# Side-chain replacements in an antibody against a histidine kinase-like ATPase domain

The target is a histidine kinase-like ATPase domain protein from Pseudomonadota.

Target sequence: MIRRNFNPHSCDLDENGPESIHRAVALVQLFCTTNMLPPQQRAKLAILAEEAVTNLYDHGEVRPGFSGTLTLRGSSDAVTICLCDSGQPFDPRMESDSDSEAEMPNAERGGGAGLALIRAWADIIDYRSEDGVNRLEMKLRD

Starting antibody Fv, numbered sequentially along each chain: VH: QITLKESGPTLVKPTQTLTLTCTFSGFSLSTVGIYVSWIRQPPGKALEWLALINSSGFKVNNPSLKSRLTVTKDTSKNQVVLTMTNMDPVDTATYYCARSSSGIMFDYWGQGTLVTVSS VL: DIQMTQSPSSLSTSVGDRVTITCRASQGISDELAWYQQKPGKAPKLLIYEASNLYSGVASRFSGSGSGTDFTFTISSLQPEDVATYFCQQTEDLPLTFGQGTKLEIK

A model of the two together, with the target as the first chain:
């Protein structure tokens, strides 16, 4: 078996959430094509990356001067997603201390339910928040 | 309040192409993180996931159906359309569209439409 | 593809009884399992996700447990309105796959 390192791909995230999410989706397509990822892995990576970036904008209080970077990297053995941003800290491993009977109101949409997807399809490797910079590293589950 | 409704023919002949439309309200497919899936249930059998589409136009089909499936959306009409070619009697099923805010769990479903494939 | 097998295929029991339904995955799926209720002539309704988390608005008599390959769905005290088919769905990998269902009836 031959392990192959993938060419890393990055894009910038800014205060325009919808444009940044579109760049992230485009980045995933380019990464998967360049590195010839299998169709199922490509599908899971695209969904996971979109949700991770959406969660960033749903949770963070994005202001003028907001900046971030989405990086996709890894190898045939493991694909990783690294998300860096200057927004409000939020560790996706955090669980609510409140009643677990309700996840969200039915009328709410977008990134709120995305924590369930992130937990389903990713392993959180690391989260750090230092000097106004948040860093999240995730590995796509096989 | 969120609703979805499937519409289209209820009887299709073998080899014909099936086109089903999902019309929904109470949410928009322009909202990031929202997915709509097509799922079918043959009489007396397990549900089978067919395809999904999201706000970005990203699509995934069940590989067991190969290139028979096409899913498209019209965000301005709150519609998602399933097209399935070369229908066969084994494709007789109740067809559902369903919403997911996670992409993988279906929190709102249409009532379903029974499609019978018979000569 | 991950195959989901439920047992029993049908079950008849009395109001107030404890109901247990099992679901087995053909490979490890961690806690990535959902449970649905489908009443006759109606669309399915999501009850439980991630094996044990109760979906919003679902009655507390419903619960789920399990990890890996073996999962259990429980109704602590059966009510008349719980007559339905119940099925599991794995959320670990694509294609998403479902159990064949368990038809629950009152004696």
């Amino acid at each position: 078996m031959i392990r192959r390192n993938f060419n890393p791909h990055s894009c910038d995230l800014d205060e325009n959430g919808p444009e940044s999410i579109h760049r992230a989706v485009a980045l995933v397509q380019l990464f998967c094509t360049t590195n010839m990822l299998p169709p199922q892995q490509r599908a899971k990576l695209a969904i996971l990356a979109e949700e991770a970036v959406t969660n960033l904008y749903d949770h963070g209080e994005v202001r003028p001067g907001f900046s971030g970077t989405l990086t996709l990297r890894g190898s045939s053995d493991a694909v990783t997603i690294c998300l860096c941003d200057s927004g409000q800290p939020f560790d996706p491993r955090m669980e609510s201390d409140s009643d677990s009977e309700a996840e969200m109101p039915n009328a709410e949409r977008g990134g709120g339910a995305g924590l369930a997807l992130i937990r389903a399809w990713a392993d959180i490797i690391d989260y750090r928040s230092e000097d106004g910079v948040n860093r999240l590293e995730m590995k796509l589950r096989d | 309040q969120i609703t979805l409704k499937e519409s289209g023919p209820t009887l299709v002949k073998p080899t014909q192409t099936l086109t089903l439309t999902c019309t929904f309200s109470g949410f928009s497919l322009s909202t990031v993180g929202i997915y709509v899936s097509w799922i079918r249930q043959p009489p007396g059998k397990a549900l089978e996931w067919l395809a999904l589409i999201n706000s970005s136009g990203f699509k995934v089909n069940n590989p067991s159906l190969k290139s028979r499936l096409t899913v498209t959306k019209d965000t301005s009409k709150n519609q998602v359309v399933l097209t399935m070619t070369n229908m066969d009697p084994v494709d007789t099923a109740t067809y559902y569209c369903a919403r997911s805010s996670s992409g993988i769990m279906f929190d709102y479903w249409g009532q379903g439409t029974l499609v019978t494939v018979s000569s | 593809d991950i195959q989901m097998t439920q047992s029993p295929s049908s079950l008849s029991t009395s109001v107030g009884d404890r109901v247990t339904i099992t679901c087995r995955a053909s490979q490890g799926i961690s806690d990535e399992l959902a449970w649905y209720q489908q009443k006759p002539g109606k669309a399915p309704k999501l009850l439980i996700y991630e094996a044990s988390n109760l979906y919003s608005g679902v009655a507390s008599r419903f619960s789920g447990s399990g990890s890996g390959t073996d999962f259990t769905f429980t109704i602590s005290s059966l009510q008349p309105e719980d007559v339905a088919t119940y099925f599991c769905q794995q959320t670990e990998d694509l294609p998403l796959t479902f159990g064949q269902g368990t038809k629950l009836e009152i004696k």

Every structure and binding outcome here is computed rather than measured.

## Variant 1

Problem: Light-chain leucine 94 to tyrosine: which way does predicted binding move from the parent, the best design so far?

Solution: Sharply downward. In CDR-L3, Leu94 rests against target Lys44 and Trp121, and its backbone hydrogen-bonds to target Gln40. The variant cannot be placed reliably, so its contacts are unknown. The larger ring may not fit.

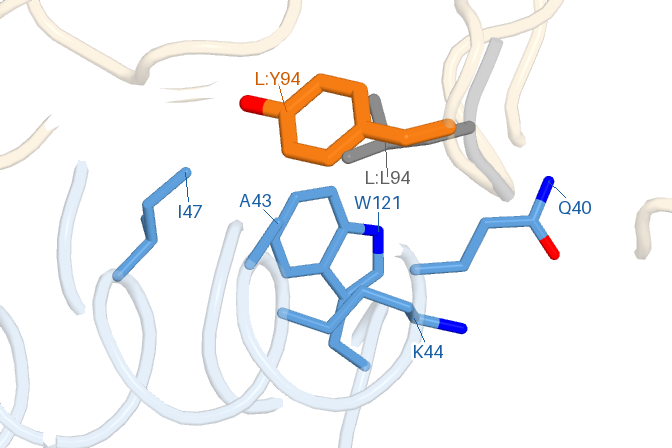
Light-chain leucine 94 (gray) to tyrosine (orange), with target Gln40, Lys44 and Trp121 (blue). The close-ups each come from a single predicted structure, whose polar contacts are dashed; the text follows the consensus of the predictions, so the two can differ.

## Variant 2

Problem: Would heavy-chain tyrosine 35 to lysine, with light-chain leucine 94 to isoleucine, be a gain or a loss?

Solution: A predicted loss. The parent's CDR-H1 Tyr35 lies against target Ile47; the variant's placement is uncertain. Lysine may cover that hydrophobic residue poorly, and isoleucine branches differently from leucine, but their effects cannot be separated.

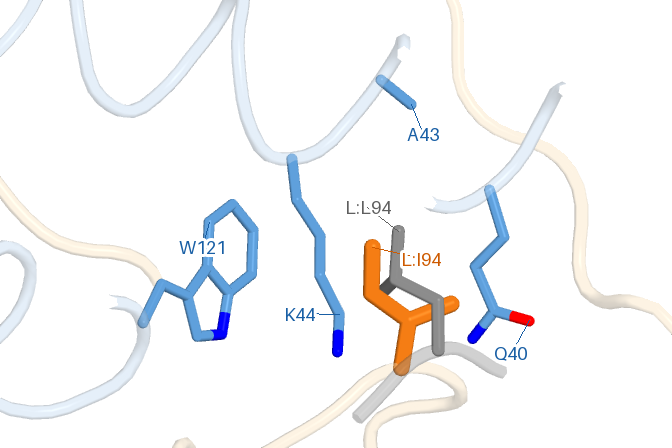
Light-chain leucine 94 to isoleucine, with target Lys44 and Trp121.

## Variant 3

Problem: Would heavy-chain isoleucine 104 to tyrosine disrupt binding?

Solution: Yes, predicted binding is severely disrupted. Ile104 in CDR-H3 nestles against target Leu117 and Trp121. No dependable arrangement emerges with tyrosine, which may be too bulky or polar for this hydrophobic patch.

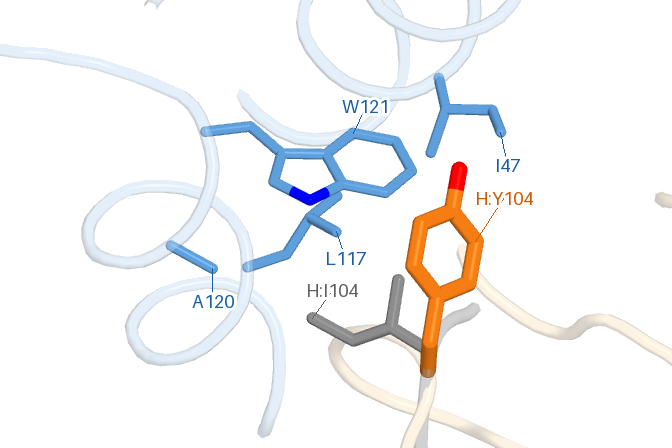
Heavy-chain isoleucine 104 to tyrosine, overlaid on the parent, with target Leu117 and Trp121.

## Variant 4

Problem: Does heavy-chain valine 32 to serine bring stronger binding than the parent's?

Solution: Yes, stronger binding is predicted, and the replacement is kept. Val32 in CDR-H1 presses against target Ile21, Glu50 and Thr54, whereas serine only grazes target Ile21, Thr54 and Arg109. Reduced contact does not itself explain the gain; a small polar group may be easier to accommodate beside charged Glu50.

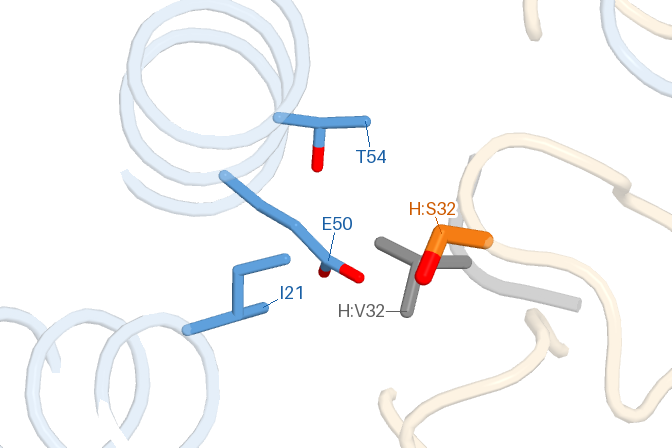
Heavy-chain valine 32 to serine, with target Ile21, Glu50 and Thr54.

## Variant 5

Problem: Evaluate heavy-chain tyrosine 35 to phenylalanine against the parent.

Solution: It is predicted to underperform by a wide margin. Tyr35 meets target Ile47, and although phenylalanine keeps the ring, the complex becomes uncertain. Only the hydroxyl is removed, suggesting that it has a polar role beyond this packing.

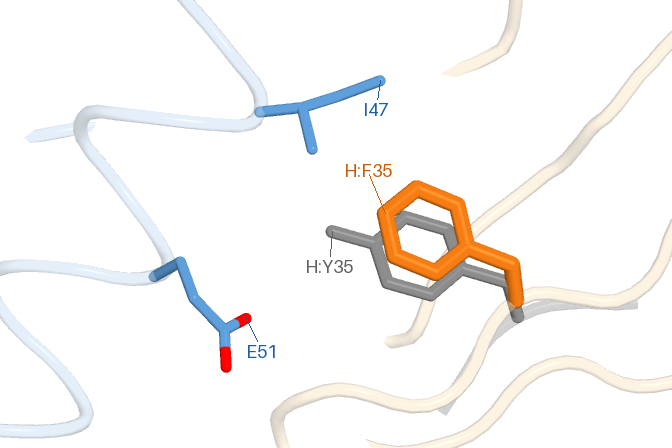
Heavy-chain tyrosine 35 to phenylalanine, overlaid on the parent, with target Ile47 and Glu51.

## Variant 6

Problem: For light-chain glutamate 32 to tryptophan and leucine 94 to methionine, indicate the direction of any change in binding.

Solution: Steeply downward, by prediction. Glu32 in CDR-L1 contacts target Ala120, while Leu94 fits against target Ala43, Lys44 and Trp121. Neither new residue can be located confidently. Tryptophan's bulk or methionine's longer, flexible chain could spoil the fit.

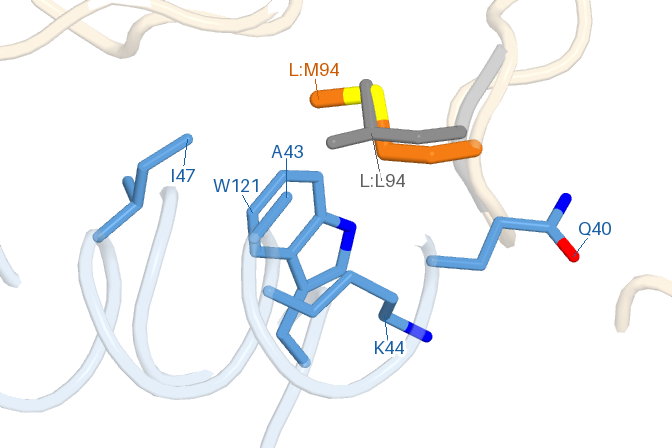
Light-chain leucine 94 to methionine, overlaid on the parent, with target Ala43, Lys44 and Trp121.

## Variant 7

Problem: Would heavy-chain serine 32 to glutamate, with light-chain leucine 94 to glutamate, be a gain or a loss?

Solution: A large predicted loss. Ser32 skims target Ile21, Thr54 and Arg109, and Leu94 leans on target Ala43, Lys44 and Trp121. Despite a positive neighbor at each site, the glutamates yield no reliable complex. Burying either charge may be costly.

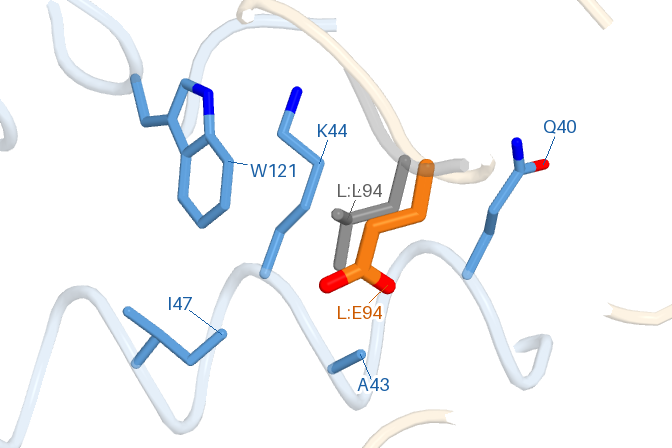
Light-chain leucine 94 to glutamate, overlaid on the parent, with target Lys44 and Trp121.

## Variant 8

Problem: Would heavy-chain glycine 33 to aspartate, with light-chain glutamate 32 to arginine, disrupt binding?

Solution: Yes, severely in the prediction. Gly33 in CDR-H1 brushes target Glu51 and Arg109, and Glu32 meets target Ala120. The new contacts are uncertain, but aspartate might repel Glu51, and arginine might repel target Arg119.

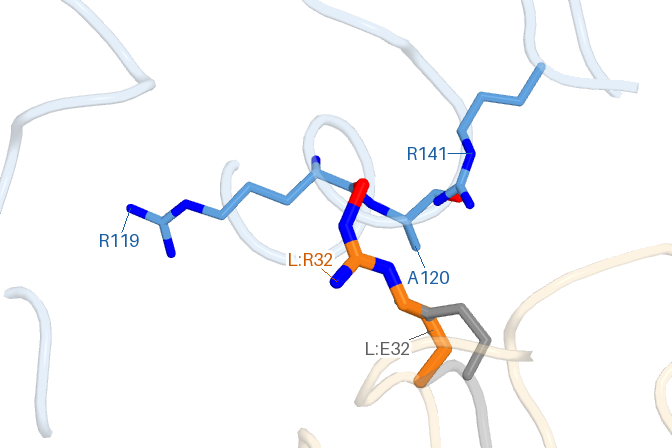
Light-chain glutamate 32 to arginine, with target Arg119 and Ala120.

## Variant 9

Problem: Do heavy-chain serine 101 to aspartate and serine 102 to threonine strengthen binding?

Solution: Yes, predicted binding strengthens, and both carry forward. In CDR-H3, Ser102 only grazes target Leu117, whereas Thr102 settles against target Ala113. Asp101, like the serine, lightly touches target Arg109 and Ala113. Added packing or charge attraction may outweigh two lost contacts: heavy-chain Arg99's hydrogen bond to the target Asn106 backbone, and light-chain Tyr55's packing against target Met104.

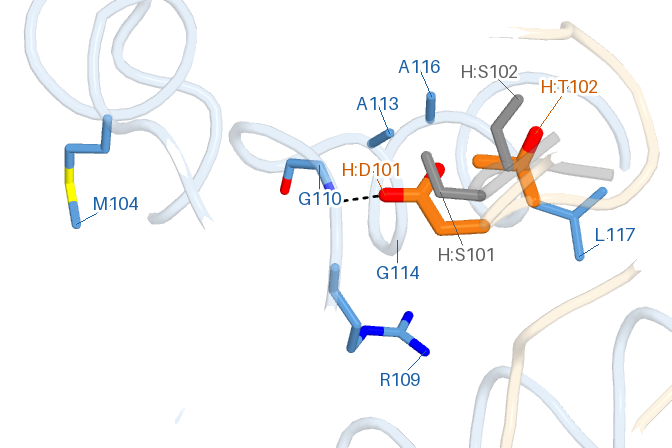
Heavy-chain serine 101 to aspartate and serine 102 to threonine, with target Arg109, Ala113 and Leu117.

## Variant 10

Problem: Evaluate heavy-chain leucine 52 to arginine against the parent.

Solution: It is expected to fall far short. Leu52 in CDR-H2 just reaches target Ile47. Arginine leaves the docking unresolved, perhaps because a long, charged side chain is hard to house beside that hydrophobic residue.

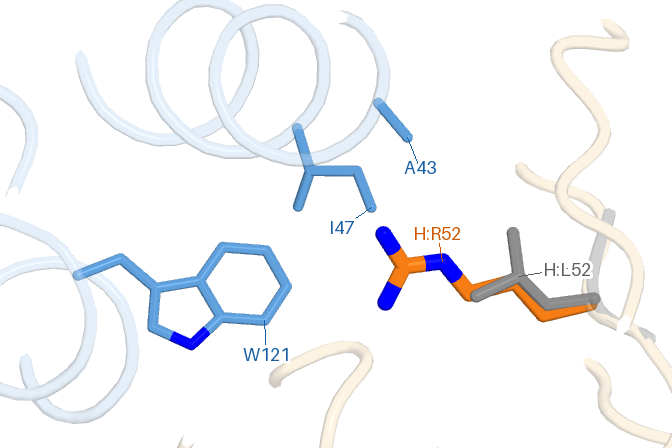
Heavy-chain leucine 52 to arginine, overlaid on the parent, with target Ile47.

## Variant 11

Problem: Which way does binding move with heavy-chain serine 56 to aspartate and isoleucine 104 to valine?

Solution: Predicted binding deteriorates greatly. Ser56 in CDR-H2 hydrogen-bonds to target Glu50, and Ile104 covers target Leu117 and Trp121. The variant has no trustworthy placement. Aspartate could repel Glu50, while the shorter valine could underfill the hydrophobic patch.

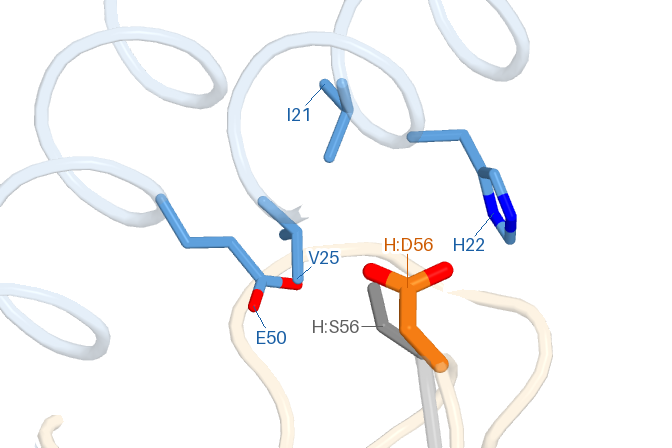
Heavy-chain serine 56 to aspartate, overlaid on the parent, with target His22 and Glu50.

## Variant 12

Problem: Would heavy-chain tyrosine 35 to phenylalanine and arginine 99 to lysine, plus light-chain serine 56 to tyrosine, be a gain or a loss?

Solution: A predicted loss. All three parent residues touch the target only lightly. Now Phe35 lies against target Ile47, CDR-H3 Lys99 hydrogen-bonds to the target Glu108 backbone, and CDR-L2 Tyr56 covers target Glu103, Met104 and Pro105. These added contacts do not explain the decline; the missing Tyr35 hydroxyl may contribute, as in variant 5.

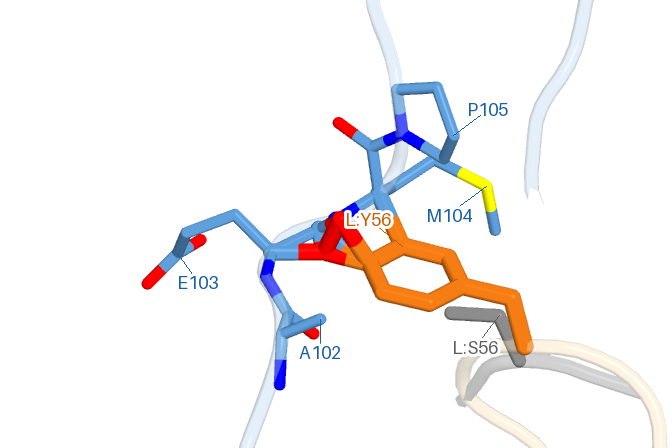
Light-chain serine 56 to tyrosine, with target Glu103, Met104 and Pro105.

## Variant 13

Problem: Would heavy-chain phenylalanine 58 to leucine, with light-chain glutamate 92 to aspartate, disrupt binding?

Solution: No, predicted binding improves, and both join the parent. In CDR-H2, Leu58 retains target Ala46 and Ile47 but loses Ala43. In CDR-L3, Asp92 keeps the backbone hydrogen bond to target Trp121 and drops the one to Lys44. The contacts leave this gain unexplained.

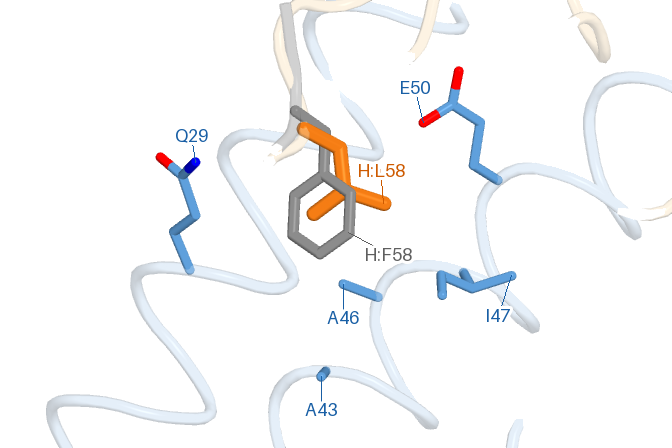
Heavy-chain phenylalanine 58 to leucine, with target Ala43, Ala46 and Ile47.

## Variant 14

Problem: Do light-chain glutamate 32 to isoleucine and aspartate 93 to lysine bring stronger binding?

Solution: No, modelled binding weakens greatly. Ile32 preserves the contact with target Ala120. In CDR-L3, however, Asp93's salt bridge to target Lys44 gives way to two neighboring positive charges. Repulsion plausibly outweighs Lys93's new hydrogen bond to the target Asp142 backbone, though losing Glu32 may also matter.

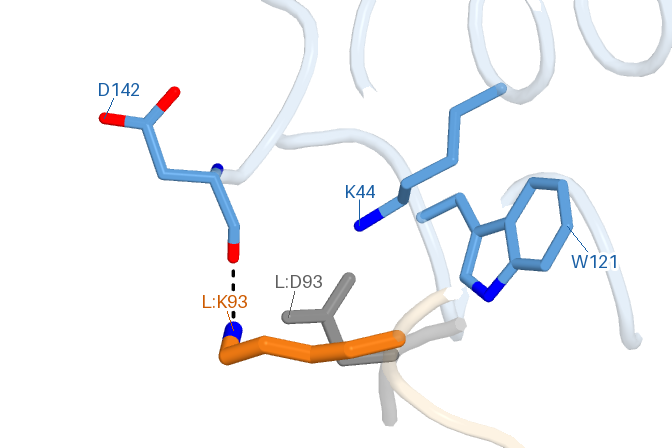
Light-chain aspartate 93 to lysine, with target Lys44 and Asp142.

## Variant 15

Problem: Evaluate heavy-chain serine 55 to glycine, leucine 58 to valine and aspartate 101 to glycine together.

Solution: The variant is predicted to underperform badly. Ser55's light touch on target Glu50 and Asp101's packing against target Ala113 disappear, while Val58 trades target Ile47 for Val25. The antibody shifts, gaining contacts with target Gly114 and Pro105. However, heavy-chain Ile104 leaves target Leu117 and Trp121, and light-chain Glu50 loses its salt bridge to target Arg119. The smaller residues may brace the loops less well.

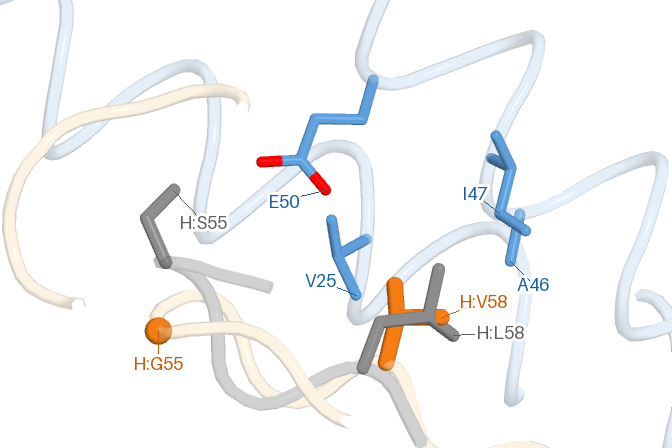
Heavy-chain leucine 58 to valine and serine 55 to glycine, with target Val25, Ile47 and Glu50.

## Variant 16

Problem: For heavy-chain asparagine 54 to threonine, leucine 58 to phenylalanine and aspartate 101 to serine, which way does binding move?

Solution: Upward: predicted binding improves, and all three are kept. In CDR-H2, Thr54 retains asparagine's hydrogen bond to target Glu50 and adds packing against it. Phe58 extends beyond target Ala46 and Ile47 to Val25, Gln29 and Ala43, while Ser101 loosens contact with target Ala113. Heavy-chain Leu52 now rests on Ile47, and the heavy-chain Ser56 backbone hydrogen-bonds to target His22 and Glu50. The whole loop seems better seated, though no single replacement can take the credit.

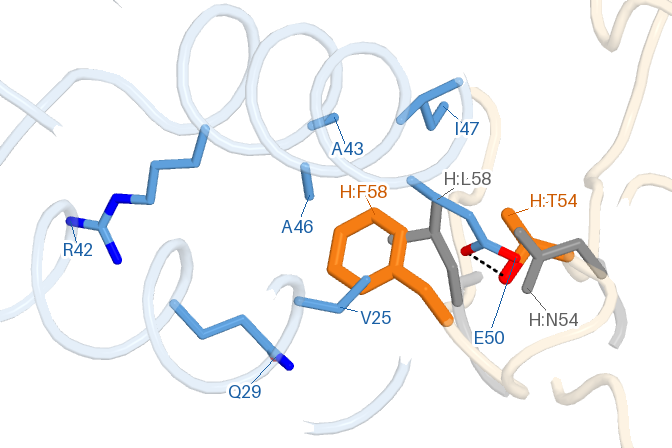
Heavy-chain leucine 58 to phenylalanine and asparagine 54 to threonine, with target Val25, Ile47 and Glu50.

## Variant 17

Problem: Would heavy-chain arginine 99 to tyrosine and threonine 102 to valine be a gain or a loss?

Solution: Neither: predicted binding is about the same, so the parent stays. Tyr99, like arginine, skims target Asn106 and Ala107. Position 102 exchanges target Ala116 for Met104, and heavy-chain Phe27 gains contact with Ala107. These changes may roughly balance.

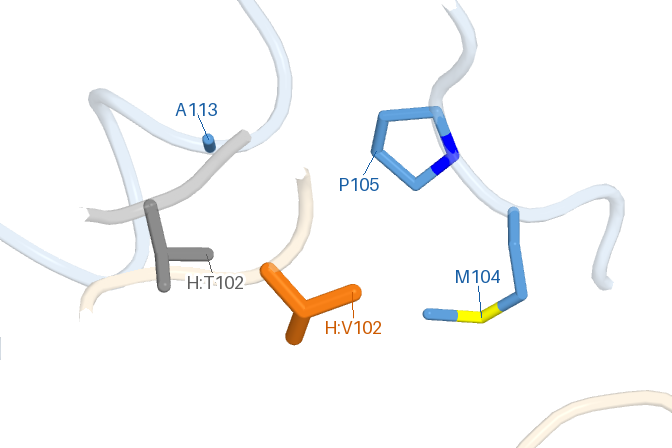
Heavy-chain threonine 102 to valine, with the parent overlaid on the variant beside target Met104 and Ala113.

## What the target wants

Variant 16 is the overall best, with a confidently modelled interface and far better predicted binding than the start. It carries heavy-chain valine 32 to serine, asparagine 54 to threonine and serine 102 to threonine, plus light-chain glutamate 92 to aspartate.

Final sequence: VH: QITLKESGPTLVKPTQTLTLTCTFSGFSLSTSGIYVSWIRQPPGKALEWLALITSSGFKVNNPSLKSRLTVTKDTSKNQVVLTMTNMDPVDTATYYCARSSTGIMFDYWGQGTLVTVSS VL: DIQMTQSPSSLSTSVGDRVTITCRASQGISDELAWYQQKPGKAPKLLIYEASNLYSGVASRFSGSGSGTDFTFTISSLQPEDVATYFCQQTDDLPLTFGQGTKLEIK

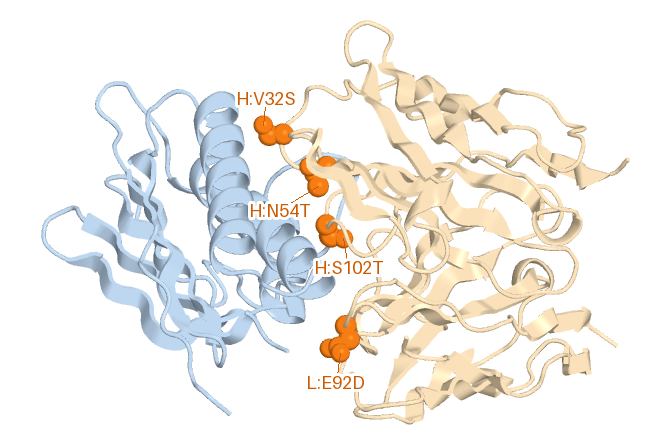
The final complex, with the target pale blue, the antibody pale orange and side chains that differ from the start as orange spheres.

The predictions favor a closely fitted hydrophobic center: heavy-chain Ile104 and light-chain Leu94 against target Trp121, and heavy-chain Tyr35, Leu52 and Phe58 around target Ile47. Leucine is also workable at position 58. Tyr35 hydrogen-bonds to target Glu51 in the final model, which may explain the preference for its hydroxyl.

Around this center, they favor small hydroxyl-bearing residues at heavy-chain 54 to 56, which hydrogen-bond to target Glu50, along with heavy-chain Ser32 and Thr102. Acidic light-chain Asp93 and Glu50 pair with target Lys44 and Arg119, while the CDR-L3 backbone hydrogen-bonds to target Gln40 and Trp121.

They disfavor tyrosine at heavy-chain 104 or light-chain 94, and arginine at heavy-chain 52. Combined replacements also argue, less directly, against placing like charges together or trimming contact loops to glycine. More contacts alone do not ensure better predicted binding.